# Reshaping a nanobody against a Bosea DUF3297 protein

The target is a DUF3297 family protein from the bacterium Bosea, possibly a single domain of it.

Target sequence: MTETLPDRLSSNPNSPFYNEELLAKDIGVRFKGAEKTNVEEYCVSEGWVRLTAGNAKDRHGNPMTIKLKGTVEPYFRKAD

Starting nanobody: QVQLQESGGGLVQPGGSLRLSCAASGDVSSIKKLGWYRQSPGKQRELVATISRDGITNHVYSVKGRFTISRENAKNAWYLQMNSLKPEDTGVYYCHAGIGITRNSWGQGTQVTVSS

Residues are numbered sequentially along each chain, without an antibody numbering scheme. The site combines nonpolar target side chains (Leu9, Leu23, Ile27, Val39, Tyr42) with acidic ones (Glu20, Glu40) and the loop around Thr37.

All structures and binding effects here are inferred by computation, and none has been observed. Each mutant is compared with the parent, the best design up to that point.

## Ile101Gln

Can a polar side chain stand in for the binder's Ile101? This CDR3 residue lies against target Leu9, Ser10, Leu23, Ile27 and Val39 through Tyr42, and forms a backbone hydrogen bond with Val39.

Predicted binding is weaker, and the mutant cannot be placed reliably. An amide is probably a poor match for such nonpolar surroundings.

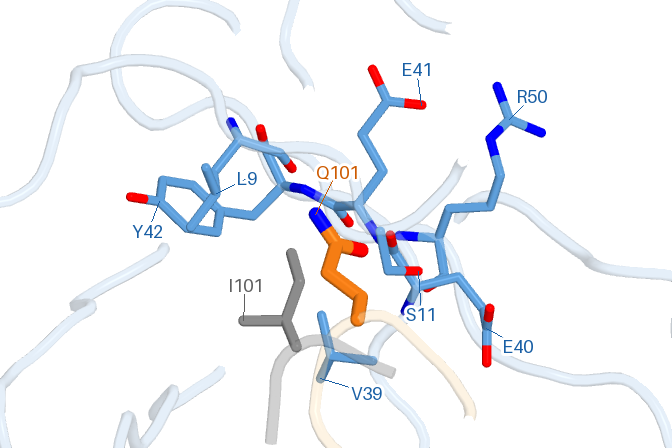
Ile101Gln, overlaid on the parent's pose near target Leu9, Val39 and Tyr42, with the old side chain gray, the new one orange and target residues blue. Here and below, any dashes link polar atoms that lie close in one sampled model; some don't hold up in repeat predictions, and the text doesn't count them.

## Ile99Phe/Thr102Ile

Would a more hydrophobic CDR3 help? Binder Ile99 only grazes target Ser11 and Glu40. Thr102 contacts target Gly28, Val29, Thr37 and Val39, and hydrogen-bonds to the Thr37 backbone and, through its own backbone, to Arg77.

The pair is computed to be unfavorable. No dependable pose emerges, and either replacement could be responsible.

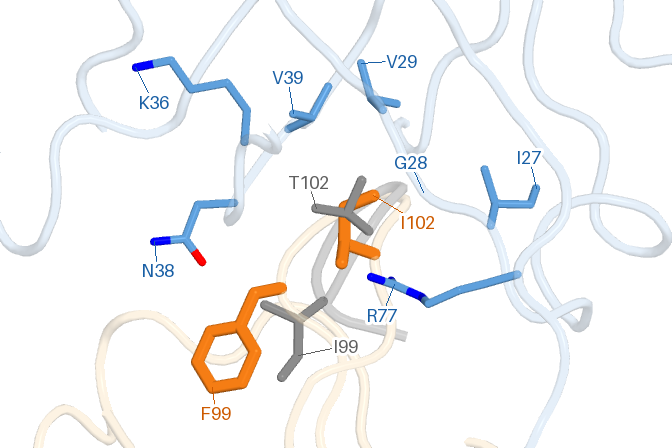
Ile99Phe/Thr102Ile, with target Ile27, Val29, Val39 and Arg77.

## Thr50Glu

What happens when binder Thr50 in CDR2, which touches and hydrogen-bonds to target Glu20, becomes an acid?

Predicted binding is reduced, and the pose is uncertain. Repulsion from Glu20 or loss of the small hydroxyl side chain could explain it.

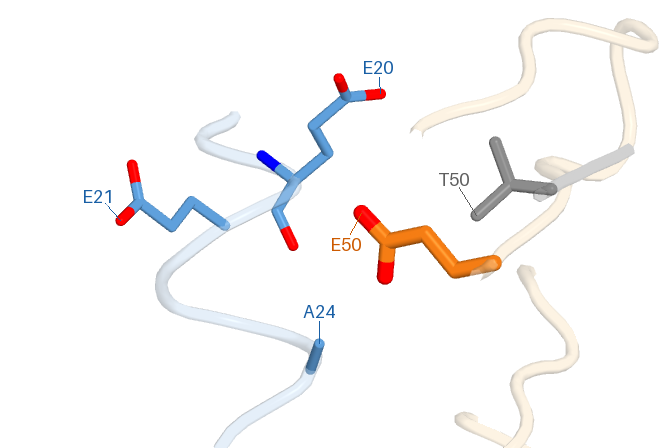
Thr50Glu beside target Glu20, Glu21 and Ala24.

## Ile101Val/Arg103Pro

Can CDR3 be trimmed and stiffened? Valine shortens the binder's Ile101 in its nonpolar patch, while proline replaces Arg103, which rests against target Thr37 and Asn38.

This mutant is expected to be a weaker binder and has no trustworthy pose. Valine may underfill the patch, or proline may distort the loop.

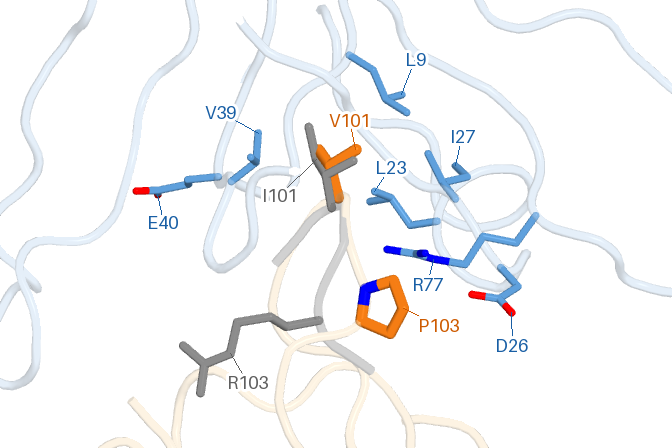
Ile101Val/Arg103Pro, with target Leu9, Leu23, Ile27 and Val39.

## Thr102Trp

How does a large ring fare in place of binder Thr102, which sits among target Gly28, Val29, Thr37 and Val39?

Tryptophan is expected to reduce affinity. With the pose unresolved, one can only suspect that the rigid ring is hard to accommodate.

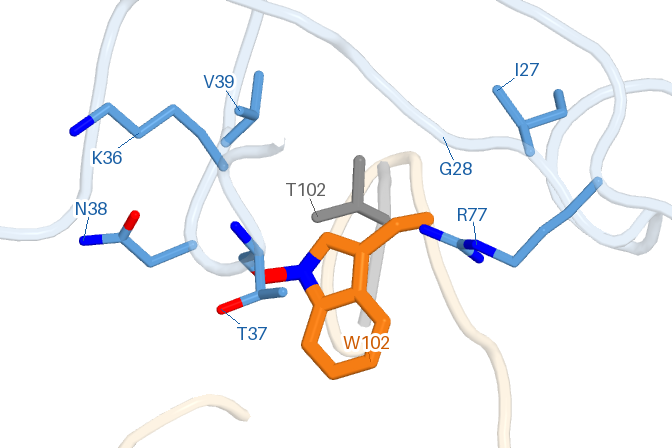
Thr102Trp near target Gly28, Thr37, Val39 and Arg77.

## Ile101His

Could histidine take over binder Ile101's contacts with target Leu9, Val39 and Tyr42?

Predicted binding is weaker, with no settled arrangement of the complex. A flat, polar ring probably cannot mimic a branched hydrocarbon.

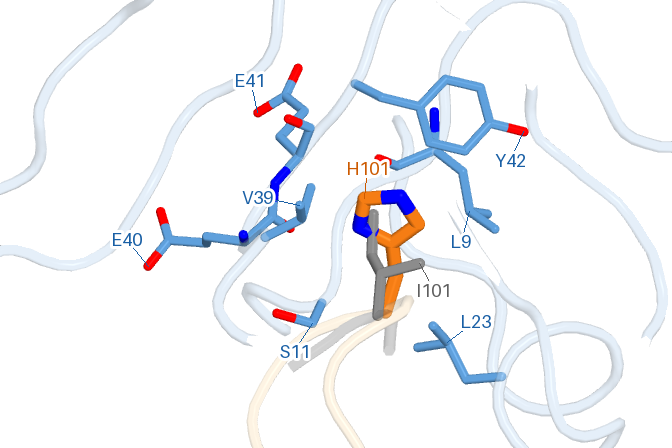
Ile101His among target Leu9, Leu23, Val39 and Tyr42.

## Ile101Met

What about methionine, which keeps binder position 101 nonpolar where isoleucine meets target Leu9, Leu23 and Ile27?

The replacement is computed to be unfavorable and yields no reliable pose. This suggests that shape matters as well as hydrophobicity, since methionine is unbranched and flexible.

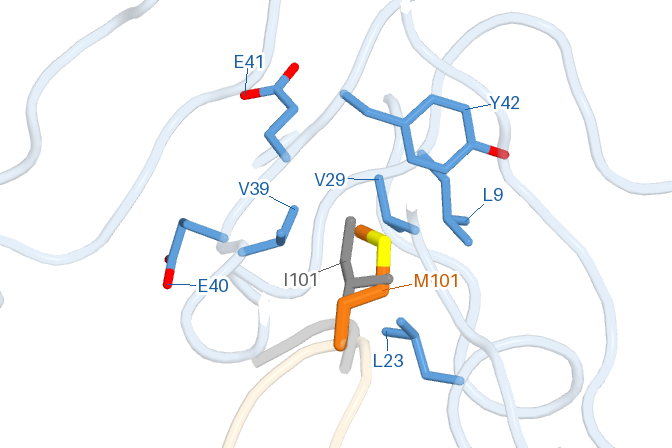
Ile101Met, with target Leu9, Leu23, Val39 and Tyr42.

## His96Met

Binder His96, at the base of CDR3, touches only target Ala24. Would methionine suit that small nonpolar neighbor?

Predicted binding is reduced, and the placement is doubtful. So limited a contact does not readily explain the loss.

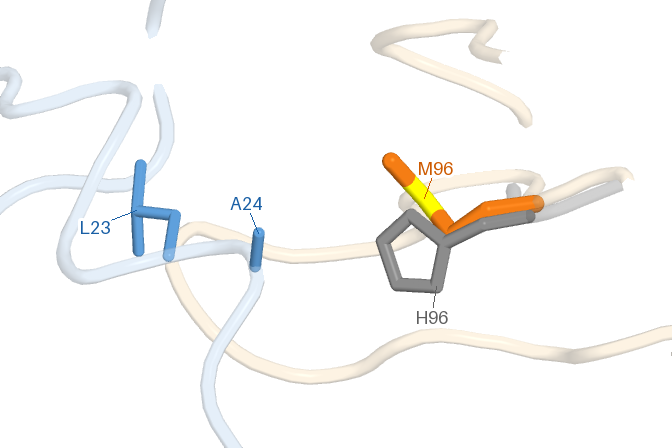
His96Met, overlaid on the parent's pose near target Leu23 and Ala24.

## Thr50Lys/His96Tyr

What if binder Thr50, the partner of target Glu20, turns positive while His96, beside target Ala24, becomes a larger ring?

A weaker binder is expected, without a convincing pose. The effects cannot be separated, but offering Glu20 an opposite charge is not sufficient in this pair.

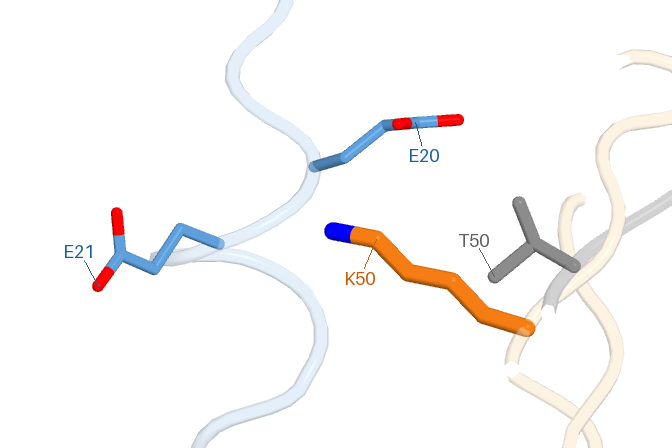
Thr50Lys from the double mutant, beside target Glu20 and Glu21.

## Thr102Asp/Arg103Ser

Should CDR3 be more negative? Binder Thr102 hydrogen-bonds to target Thr37 and Arg77, and Arg103 lies along Thr37 and Asn38.

Together the replacements are expected to reduce affinity, and the pose is unreliable. The added acid, the lost arginine or both may be the cause.

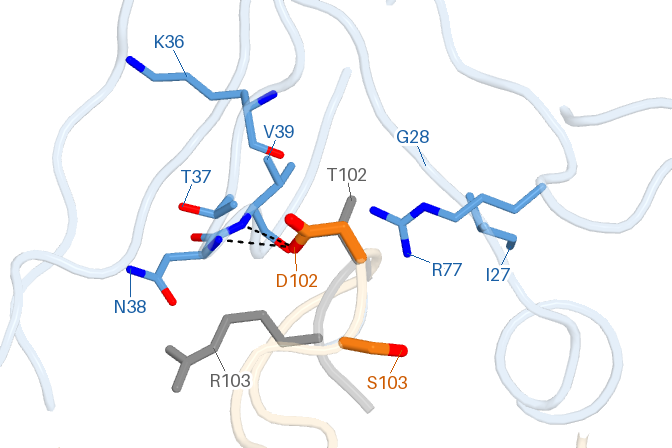
Thr102Asp/Arg103Ser near target Thr37, Asn38 and Arg77.

## Ile101Pro/Arg103Met

What follows from proline at binder Ile101, whose backbone pairs with target Val39, along with methionine at Arg103, next to target Thr37 and Asn38?

Predicted binding is weaker, with no clear pose. Proline lacks a backbone NH and might disrupt the pairing, though methionine could also contribute.

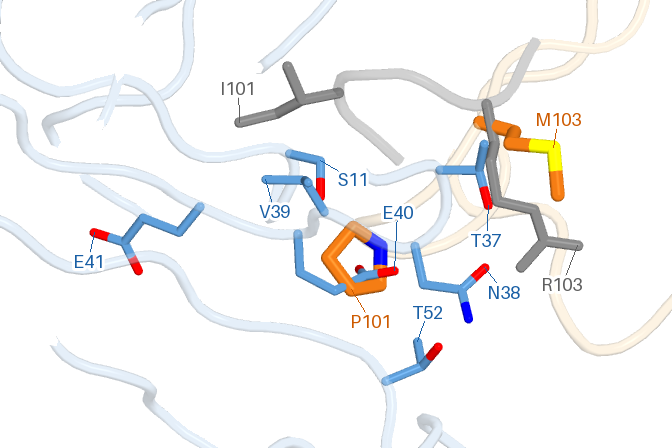
Ile101Pro/Arg103Met, overlaid on the parent's pose near target Thr37, Asn38 and Val39.

## Gly98Val

Binder Gly98 in CDR3 makes no consistent contact with the target. What does giving it a side chain do?

Predicted binding is greatly improved, and this mutant becomes the parent. Val98 meets target Leu23, while binder Lys33 gains contact with target Pro13 and Thr102 with Ile27. The binder gives up Tyr37's contact with target Ala24, Thr50's hydrogen bond to Glu20 and Ile101's contact with Leu23. Valine probably covers nonpolar surface and may also restrain the loop.

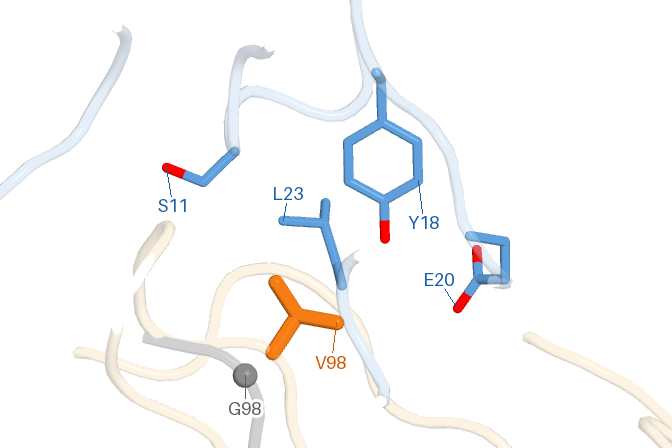
Gly98Val, with target Ser11, Tyr18, Glu20 and Leu23.

## Ile101Tyr

In this parent, binder Ile101 touches target Leu9 through Ser11 and Val39 through Tyr42. Is there room for tyrosine?

Predicted binding is much weaker, and no credible pose is found. The ring probably exceeds the space that isoleucine fills.

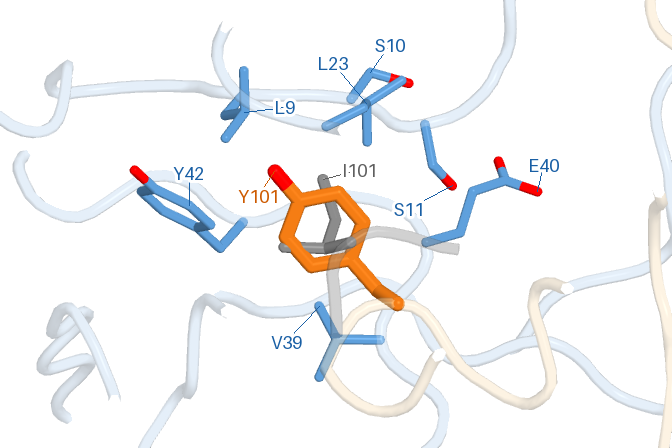
Ile101Tyr among target Leu9, Ser11, Val39 and Tyr42.

## Gly100Asn

How does asparagine do at binder Gly100, a CDR3 residue that just brushes target Ser11, Leu23 and Val39?

It is expected to enhance affinity and joins Val98 in the parent. Asn100 hydrogen-bonds to the target's Thr37 backbone and contacts Val39 and Glu40. Binder Thr102 trades target Ile27 for Thr37, and Lys32 loses a hydrogen bond to target Ser11. The short amide seems well suited to reaching exposed backbone.

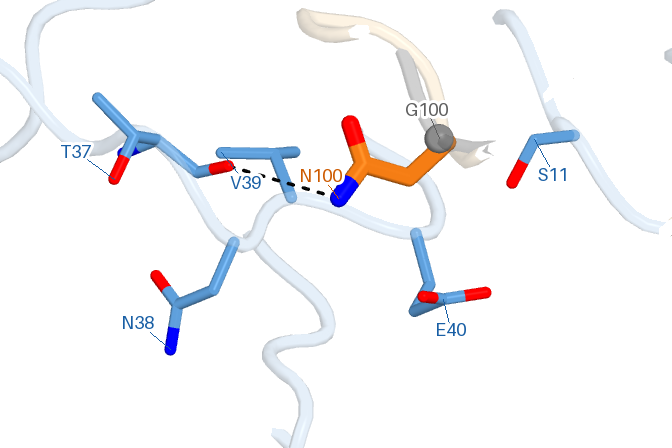
Gly100Asn beside target Thr37, Asn38, Val39 and Glu40.

## Ile101Leu

Binder Ile101 now reaches target Leu23 and Ile27 as well as Leu9, Ser10 and Val39 through Tyr42. Can its isomer substitute?

Leucine is computed to be strongly unfavorable. It keeps the backbone bond and all those neighbors except Ile27. Binder Asn100 gains target Asn38, while Asn104 loses Ala24. These modest shifts hardly explain so large a drop, but isoleucine's exact shape appears to matter.

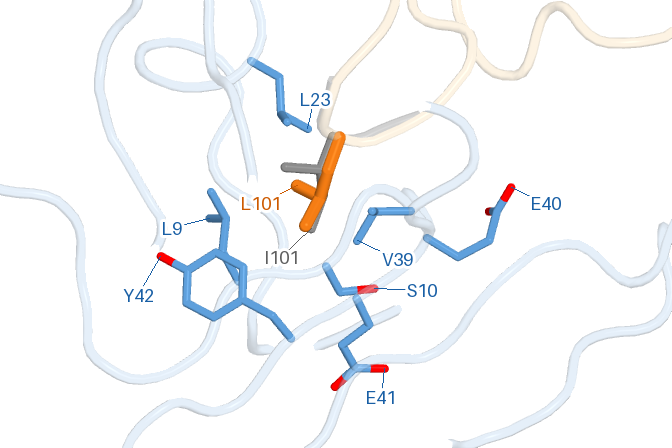
Ile101Leu, with target Leu9, Leu23, Val39 and Tyr42.

## Leu34Val/Thr102Arg

What comes of shortening binder Leu34, a CDR1 residue with no lasting target contact, while putting arginine at Thr102, which touches target Gly28, Val29, Thr37 and Val39?

The mutant is expected to be a stronger binder, and both replacements are carried forward. Val34 stays away from the target. Arg102 lies against target Thr37 and Arg77, lacks threonine's hydrogen bonds and brings like charges close together. Binder Asn100 also loses target Glu40, and Ile101 loses Ser10. The contacts do not explain the gain, and neither replacement can be credited alone.

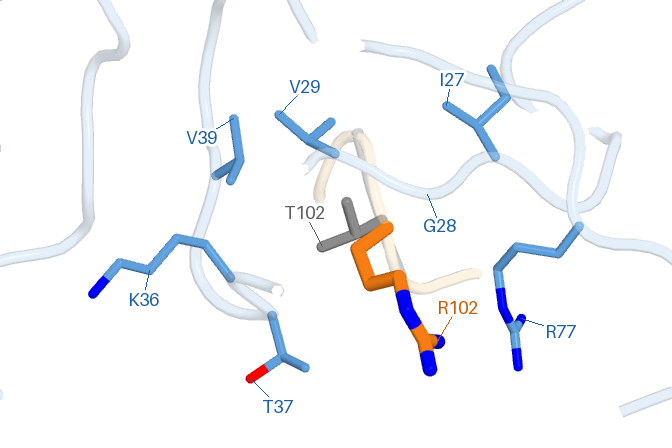
Thr102Arg from the double mutant, near target Thr37, Val39 and Arg77.

## Lys33Ile

Binder Lys33 in CDR1 touches target Pro13, Tyr18 and Glu20, forming a salt bridge with the last. Could isoleucine serve there?

Predicted binding is sharply reduced. Ile33 retains only Tyr18, although binder Ile101 gains target Ser10 and Leu23, and Trp106 gains Ala24. The new contacts apparently cannot make up for lysine's reach and charge.

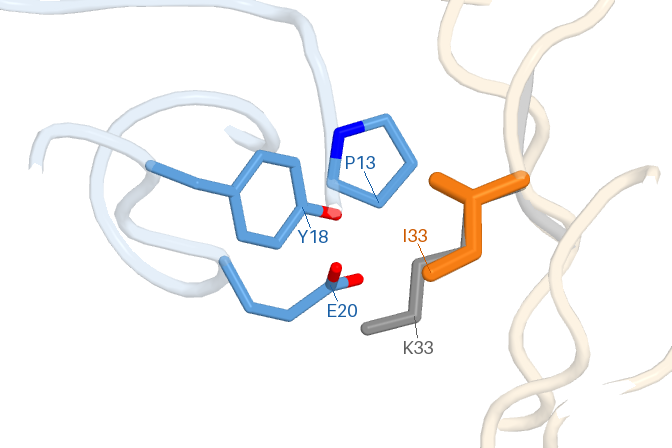
Lys33Ile beside target Pro13, Tyr18 and Glu20.

## Lys32Leu

Neighboring binder Lys32 contacts target Ser11, Pro13 and Pro63 and forms a salt bridge with Glu40. What does leucine do in its place?

A much weaker binder is expected. Leu32 keeps Ser11 and Pro13 but loses Pro63 and the salt bridge, the likeliest cause. Elsewhere, binder Ile101 gains target Ser10 and Asn104 loses Ala24.

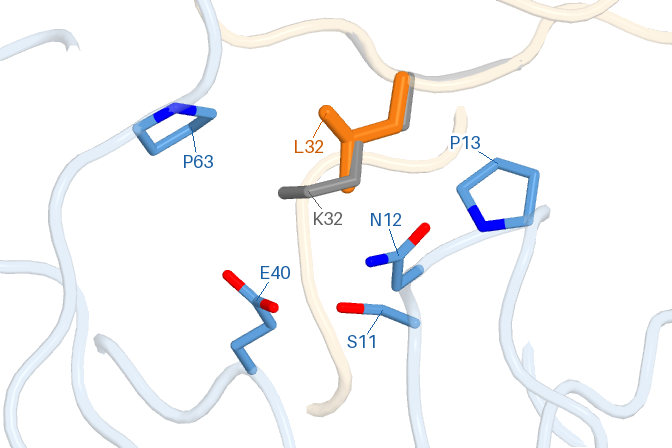
Lys32Leu, with target Ser11, Pro13, Glu40 and Pro63.

## Lys32Ser

Would a small polar residue do the job of binder Lys32, between target Ser11, Pro13, Pro63 and Glu40?

Serine is expected to reduce affinity greatly. It hydrogen-bonds to the Ser11 backbone and touches Pro13 but, like leucine, leaves Glu40 without this partner. Both results point to a need for length and positive charge.

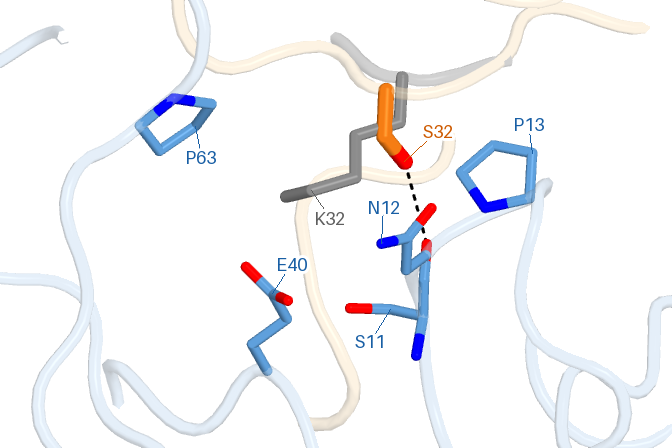
Lys32Ser, with target Ser11, Pro13, Glu40 and Pro63.

## The resulting design

The best design is Leu34Val/Gly98Val/Gly100Asn/Thr102Arg. Its predicted binding is far stronger than that of the starting nanobody, and its interface is modelled with confidence.

Final sequence: QVQLQESGGGLVQPGGSLRLSCAASGDVSSIKKVGWYRQSPGKQRELVATISRDGITNHVYSVKGRFTISRENAKNAWYLQMNSLKPEDTGVYYCHAVINIRRNSWGQGTQVTVSS

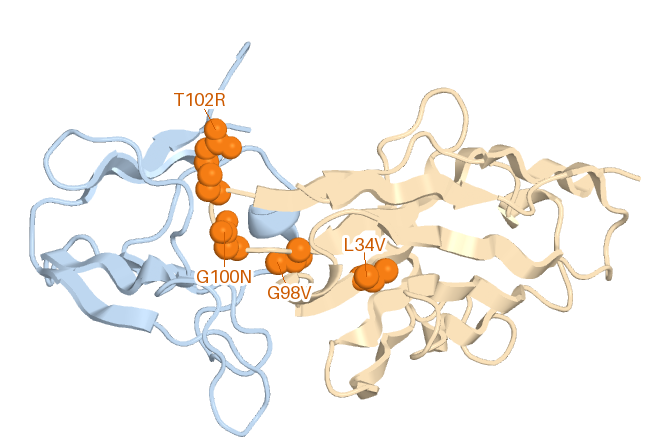
The whole final complex, with the target pale blue, the binder pale orange and side chains that differ from the start as orange spheres.

## What this target wants

The predictions favor a nonpolar CDR3 center supported by two CDR1 charges. Binder position 101 suits isoleucine, set against target Leu9, Ile27, Val39 and Tyr42 with its backbone bonded to Val39. A compact hydrophobe at 98 covers target Leu23, and a short amide at 100 reaches the Thr37 backbone. Binder Lys32 and Lys33 pair with target Glu40 and Glu20, respectively.

At the margins, the model has binder His96 against target Ala24, Arg103 bonded to the Thr37 backbone, and Asn104 bonded to the backbone of Leu23 and Lys25. Arginine at 102 is supported only together with Val34.

The predictions argue against removing either lysine's charge or replacing Ile101, even with leucine. In the starting design, they also disfavor glutamate at 50, methionine at 96 and tryptophan at 102. The clearest computed gains come from giving side chains to CDR3 glycines beside the existing contacts.